An aspartate on the face of a helix, with a glutamate beside it, marks this site on a dynein light chain from Oomycota. The binder is a nanobody that covers this helix and reaches a nearby loop and strand. All structures and outcomes here come from computation, and none was measured in an experiment.

Target: MSKAVKKDDVTVGALRIVHKDSSKEMEDLIVNSATNALKAYYKGEKNHFTEVAQQIKKELEDANDGCWHVVVGKSFGSFVTHEVKKMVYFFLGQIGFLVFRHG

Starting nanobody: EVQLAESGGGLVEPGGSLRLSCAASGRTSSIRAMGWGRQAPGKQRELVATISSDGSPFYVDSVKGRFTISRDNAKNTVYLQMNSLKPEDTAVYYCNALYFFGGGGVSISWGQGTQVTVSS

A model of the two together, with the target as the first chain:
Amino acid sequence: MSKAVKKDDVTVGALRIVHKDSSKEMEDLIVNSATNALKAYYKGEKNHFTEVAQQIKKELEDANDGCWHVVVGKSFGSFVTHEVKKMVYFFLGQIGFLVFRHG
Amino acid sequence: EVQLAESGGGLVEPGGSLRLSCAASGRTSSIRAMGWGRQAPGKQRELVATISSDGSPFYVDSVKGRFTISRDNAKNTVYLQMNSLKPEDTAVYYCNALYFFGGGGVSISWGQGTQVTVSS
Repeated sequence: MSKAVKKDDVTVGALRIVHKDSSKEMEDLIVNSATNALKAYYKGEKNHFTEVAQQIKKELEDANDGCWHVVVGKSFGSFVTHEVKKMVYFFLGQIGFLVFRHG
Repeated sequence: EVQLAESGGGLVEPGGSLRLSCAASGRTSSIRAMGWGRQAPGKQRELVATISSDGSPFYVDSVKGRFTISRDNAKNTVYLQMNSLKPEDTAVYYCNALYFFGGGGVSISWGQGTQVTVSS
């Protein structure tokens, strides 16, 4: 690629939904939150995936949507209970996100 | 690439109203959702409201019933009507857009922000 990428145009990679039980509005909120947090990580404003997960969790809970749980990593297995219409499992590029509400 | 320009901020007394506007330009057909965030001095930016491409809104609890997000798809513009403003609403308000980027990538753009100050 010959074009320079502007500092604020950092892409987080392709979105791939693996599994979901979510409304469109909730999915859009979750993907917006995750994209923003991962972009901050790639810009060096965050140094650990725990910080990425923490930002997503905080943003969803500030919206007063109950207890949210967030897992971020390149590879993980999971088996969780979640509330109806409150779970998305997806990738942004090589980074996986399991985001769900339970409790 | 999507560029965003906010306007409509200002100084207002508690209980007052303001209407923010955010005009999107560039690759606007790739926009999946738009929204507003705000950042008070010394705090992290927080989400305020979002609106999906079909017009379905979402609000954080602190603004429900006071703020209304809407969009005009013909103008690629999103609005935030802010009523019953409180000193706690004082912040720089930023528009954002979640959009698909070339090669299947996803990104988010933020505008430059517009100051809202609620003070007696």

Numbering runs sequentially along each chain, without an antibody scheme. That aspartate is the target's D28, which pairs with the nanobody's R32. Each candidate is an edited nanobody, compared with the parent, the best design so far.

What does D54->E do in CDR2? Predicted affinity falls. D54 rests against the target's K24, whereas the E54 candidate cannot be placed reliably. Both residues are acidic, so the extra length may be the difficulty.

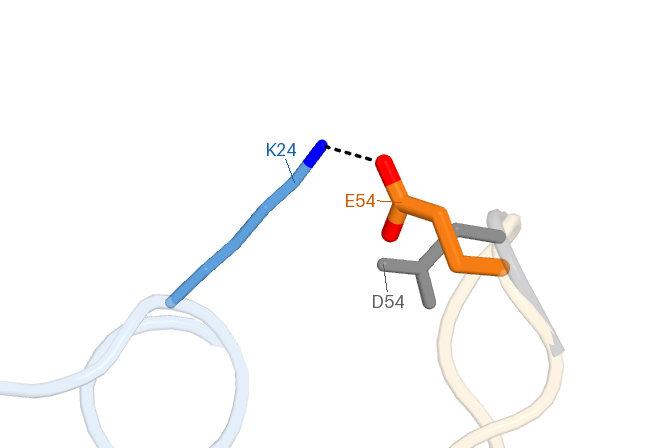
D54->E beside target K24, with the old side chain gray, the new one orange and target residues blue. These views use one predicted model apiece and draw its polar contacts as dashes; the description keeps to bonds found in a majority of the models.

How do G104->D and S107->D fare together in CDR3? The candidate is predicted to bind more tightly and becomes the parent. G104 only grazes the target, while D104 lies against its A14 and forms a backbone hydrogen bond with its L15. Position 107 trades a hydrogen bond to the target's V10 backbone for a salt bridge with K39. The nanobody's V106 loses its backbone bond to V12. The new contacts plausibly outweigh the losses, but neither edit can be credited alone.

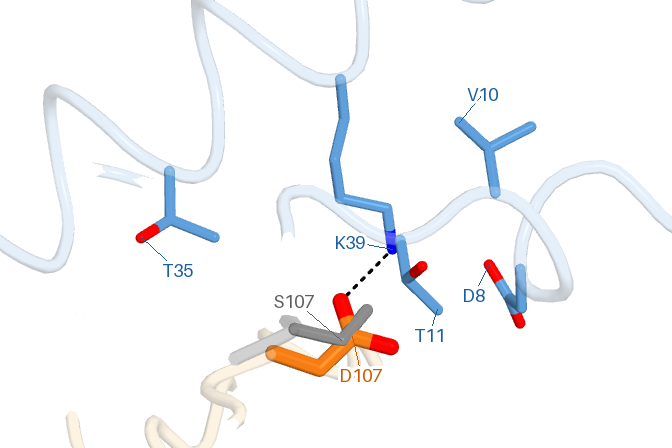
S107->D near target V10, T11 and K39.

What follows from D107->Y? Binding is less likely, by the model. No dependable pose emerges, and a bulky, neutral tyrosine cannot reproduce the salt bridge with the target's K39, which may explain the decline.

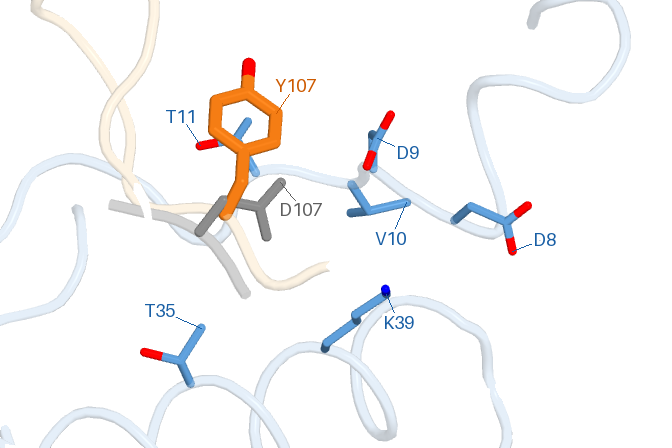
D107->Y near target V10, T35 and K39.

And F100->W with V106->W, both in CDR3? This candidate is predicted to bind more weakly. F100 leans on the target's L15, but W100 finds no lasting contact. W106 keeps valine's backbone bond to G13 and its packing on L15. Gains elsewhere, with the target's E59 and N32, apparently fail to compensate, though the edits are not tested separately.

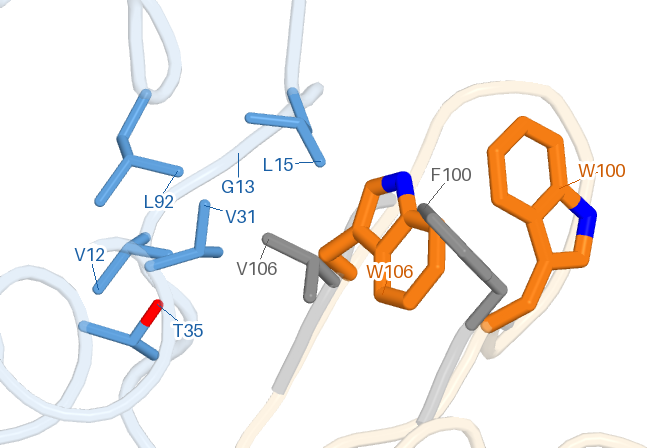
V106->W and F100->W near target G13, L15 and L92.

What about S53->T in CDR2 with D107->L? Predicted affinity falls sharply, and the pose is uncertain. S53 hardly reaches the target's K24, whereas D107 pairs with K39. Leucine, like tyrosine, removes that charge, although T53 may share the blame.

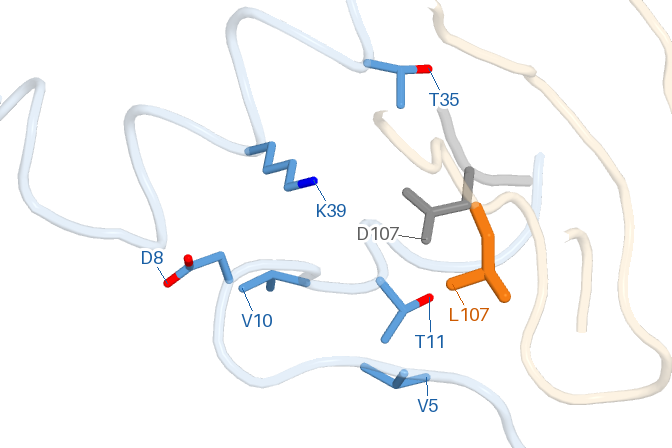
D107->L near target V10, T35 and K39.

How does the model treat R32->M in CDR1 with S56->R in CDR2? It finds binding less likely. R32 bridges to the target's E27 and D28, albeit near the like-charged K24, while M32 merely brushes L15 and D28. R56 adds a salt bridge to the packing S56 makes on E25, but the nanobody's S52 loses its hydrogen bond to D28. The new bridge seems a poor trade for the hold on D28.

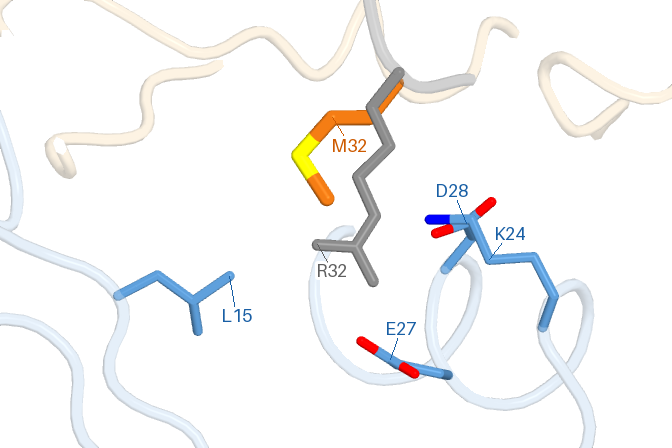
R32->M near target K24, E27 and D28.

What happens with F58->M in CDR2? Predicted affinity rises greatly, and this candidate becomes the parent. Phenylalanine touches the target's M26, L29, A63 and N64; methionine concentrates on E25, M26 and L29. The nanobody's S52 and D54 now pack on K24 and its L47 on E59, while R32 escapes K24's charge. A flexible hydrophobic chain may let CDR2 settle against the helix better than a rigid ring does.

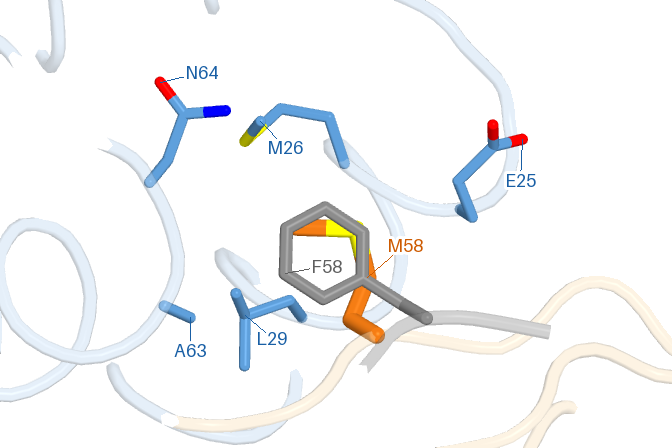
F58->M among target E25, M26, L29 and A63.

Where does D54->R lead? The candidate is predicted to bind much more weakly. Arginine leaves the target's K24 for a salt bridge with E25. The nanobody's S52 loses both K24 and D28, its L47 loses L29, and R32 again approaches K24's charge. Reaching E25 appears to unseat the surrounding contacts.

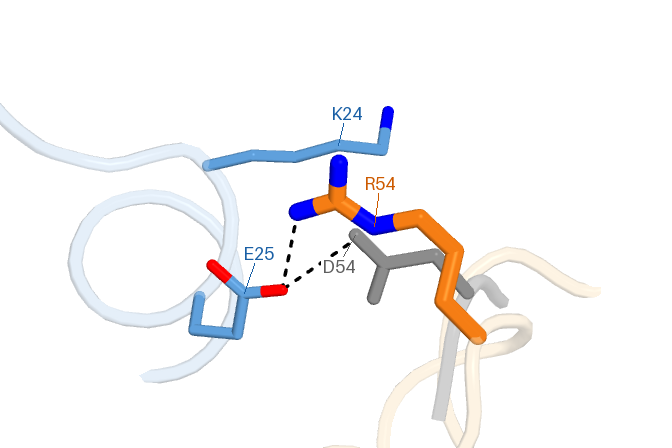
D54->R beside target K24 and E25.

And D54->Y? Predicted affinity drops. Tyrosine packs on the target's K24 as aspartate does, yet the same S52 and L47 contacts vanish. With glutamate and arginine, this suggests that large side chains fit poorly here, whatever their charge.

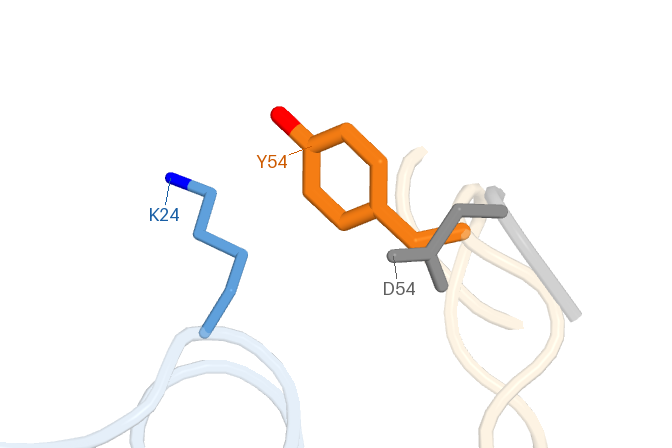
D54->Y beside target K24.

What comes of V106->M? Predicted affinity is about unchanged, and the parent stays. Methionine keeps the contacts with the target's G13 and L15 and extends to L92, but the nanobody's F100 loses L15. The gain and loss may cancel.

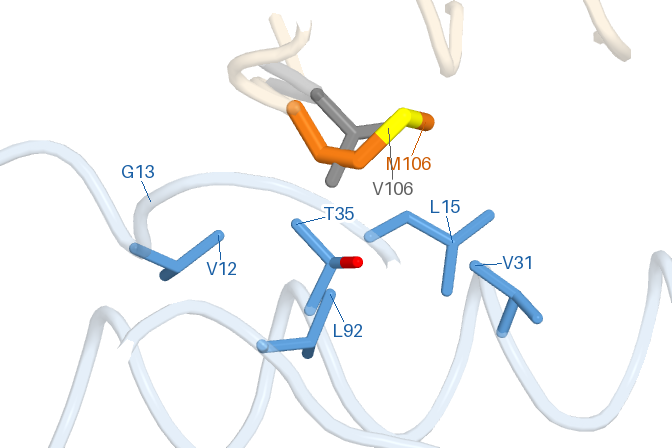
V106->M near target G13, L15 and L92.

How about T50->V in CDR2 with G105->M in CDR3? The model finds binding about as likely as before. Both original residues only skim the target. V50 packs on its L29, and M105 on G13 and A14, but the added contact brings no evident benefit, so neither edit is kept.

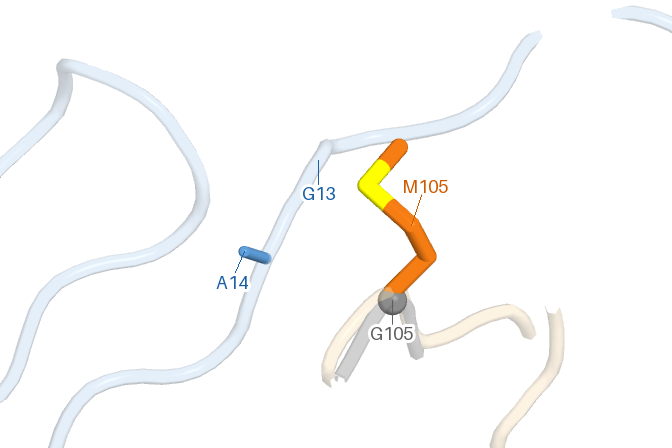
G105->M beside target G13 and A14.

What is the effect of R32->K with L98->F in CDR3? Binding is far less likely, by the model. K32 keeps the salt bridges to the target's E27 and D28, and F98 covers V31, N32 and T35 as leucine does. Elsewhere, the nanobody's L47, S52 and M58 lose L29, K24 and M26 respectively. Altered side-chain shapes may shift the whole nanobody, though either edit could be responsible.

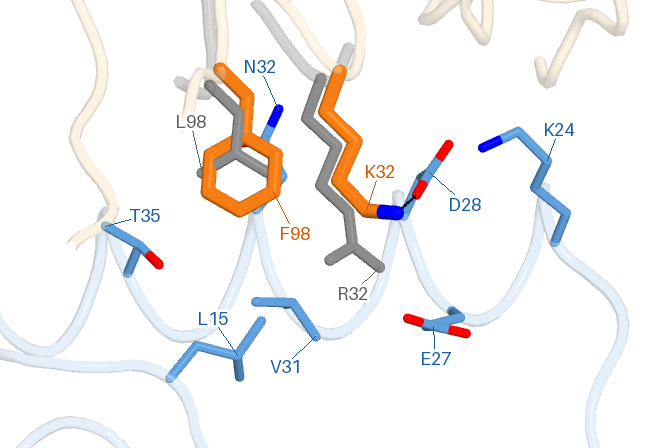
L98->F and R32->K near target E27, D28, V31, N32 and T35.

What does T50->V do alone? Predicted affinity holds level. Swapping a hydroxyl for a methyl again gives packing on the target's L29 without an advantage, which suggests that G105->M is also roughly neutral.

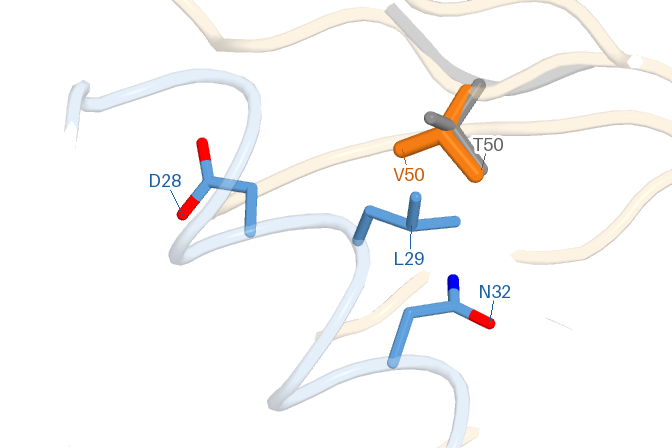
T50->V near target D28, L29 and N32.

And D54->N? The candidate is predicted to bind about as tightly as the parent, which remains in place. Asparagine preserves the packing on the target's K24, while the nanobody's I108 gains N32 and its L98 loses T35. Since this neutral residue matches aspartate in size, compactness seems to matter more than charge.

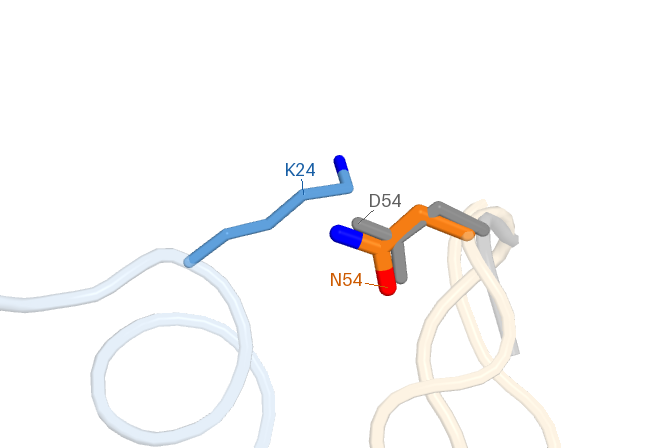
D54->N beside target K24.

How do D104->E and G105->P turn out? Predicted affinity falls steeply. E104 lacks aspartate's backbone bond to the target's L15 and scarcely meets A14 or L15. P105 presses on G13, which glycine only grazes, and the nanobody's M58 loses M26. Proline restricts the backbone and may pull CDR3 out of alignment, but the longer glutamate could also contribute.

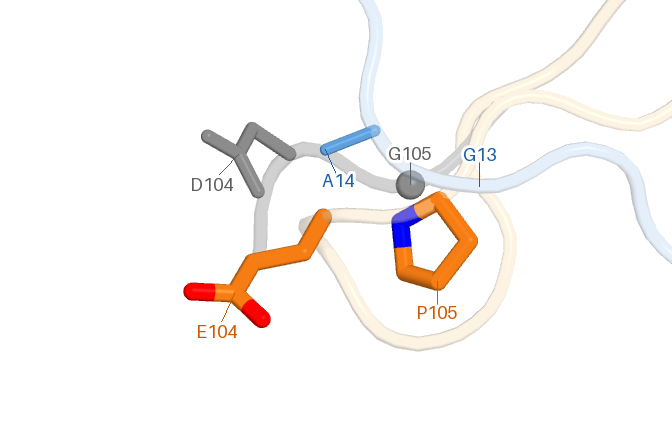
D104->E and G105->P beside target G13 and A14.

What does S56->T change? Predicted affinity barely moves, and the edit is not kept. Threonine rests on the target's E25 as serine does. The nanobody's S52 and D54 lose their packing on K24 at no evident cost, so those contacts may be dispensable.

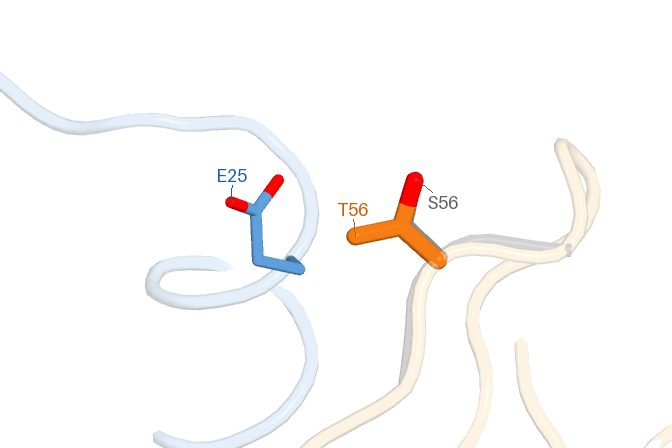
S56->T beside target E25.

The best design overall carries F58->M, G104->D and S107->D. It is predicted to bind much more tightly than the starting nanobody, with moderate confidence in the modelled interface.

Final nanobody: EVQLAESGGGLVEPGGSLRLSCAASGRTSSIRAMGWGRQAPGKQRELVATISSDGSPMYVDSVKGRFTISRDNAKNTVYLQMNSLKPEDTAVYYCNALYFFGGDGVDISWGQGTQVTVSS

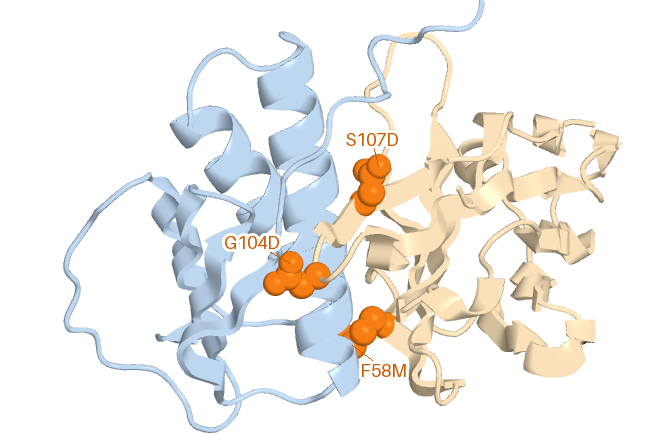
The final complex, with the target pale blue, the nanobody pale orange and side chains that differ from the start as orange spheres.

So what does this target want from a binder? The predictions favor opposite charges at both ends of the helix contact: the nanobody's R32 facing the target's E27 and D28, and its D107 facing K39. They favor flexible methionine at 58 against the target's M26 and L29, and a compact aspartate or asparagine at 54, with neighboring S52 bonded to D28. In CDR3, the favored design holds L98 against the helix and F100 on the target's L15, while D104 and V106 pair through their backbones with L15 and G13.

The predictions argue against large residues at 54 and uncharged, bulky ones at 107. Proline at 105, tryptophan at 100 and phenylalanine at 98 also warrant caution, though each appears only alongside another edit. Extra hydrophobic contact at 50, 105 or 106 brings no predicted gain, and a new salt bridge to the target's E25 does not appear to repay a loosened hold on D28.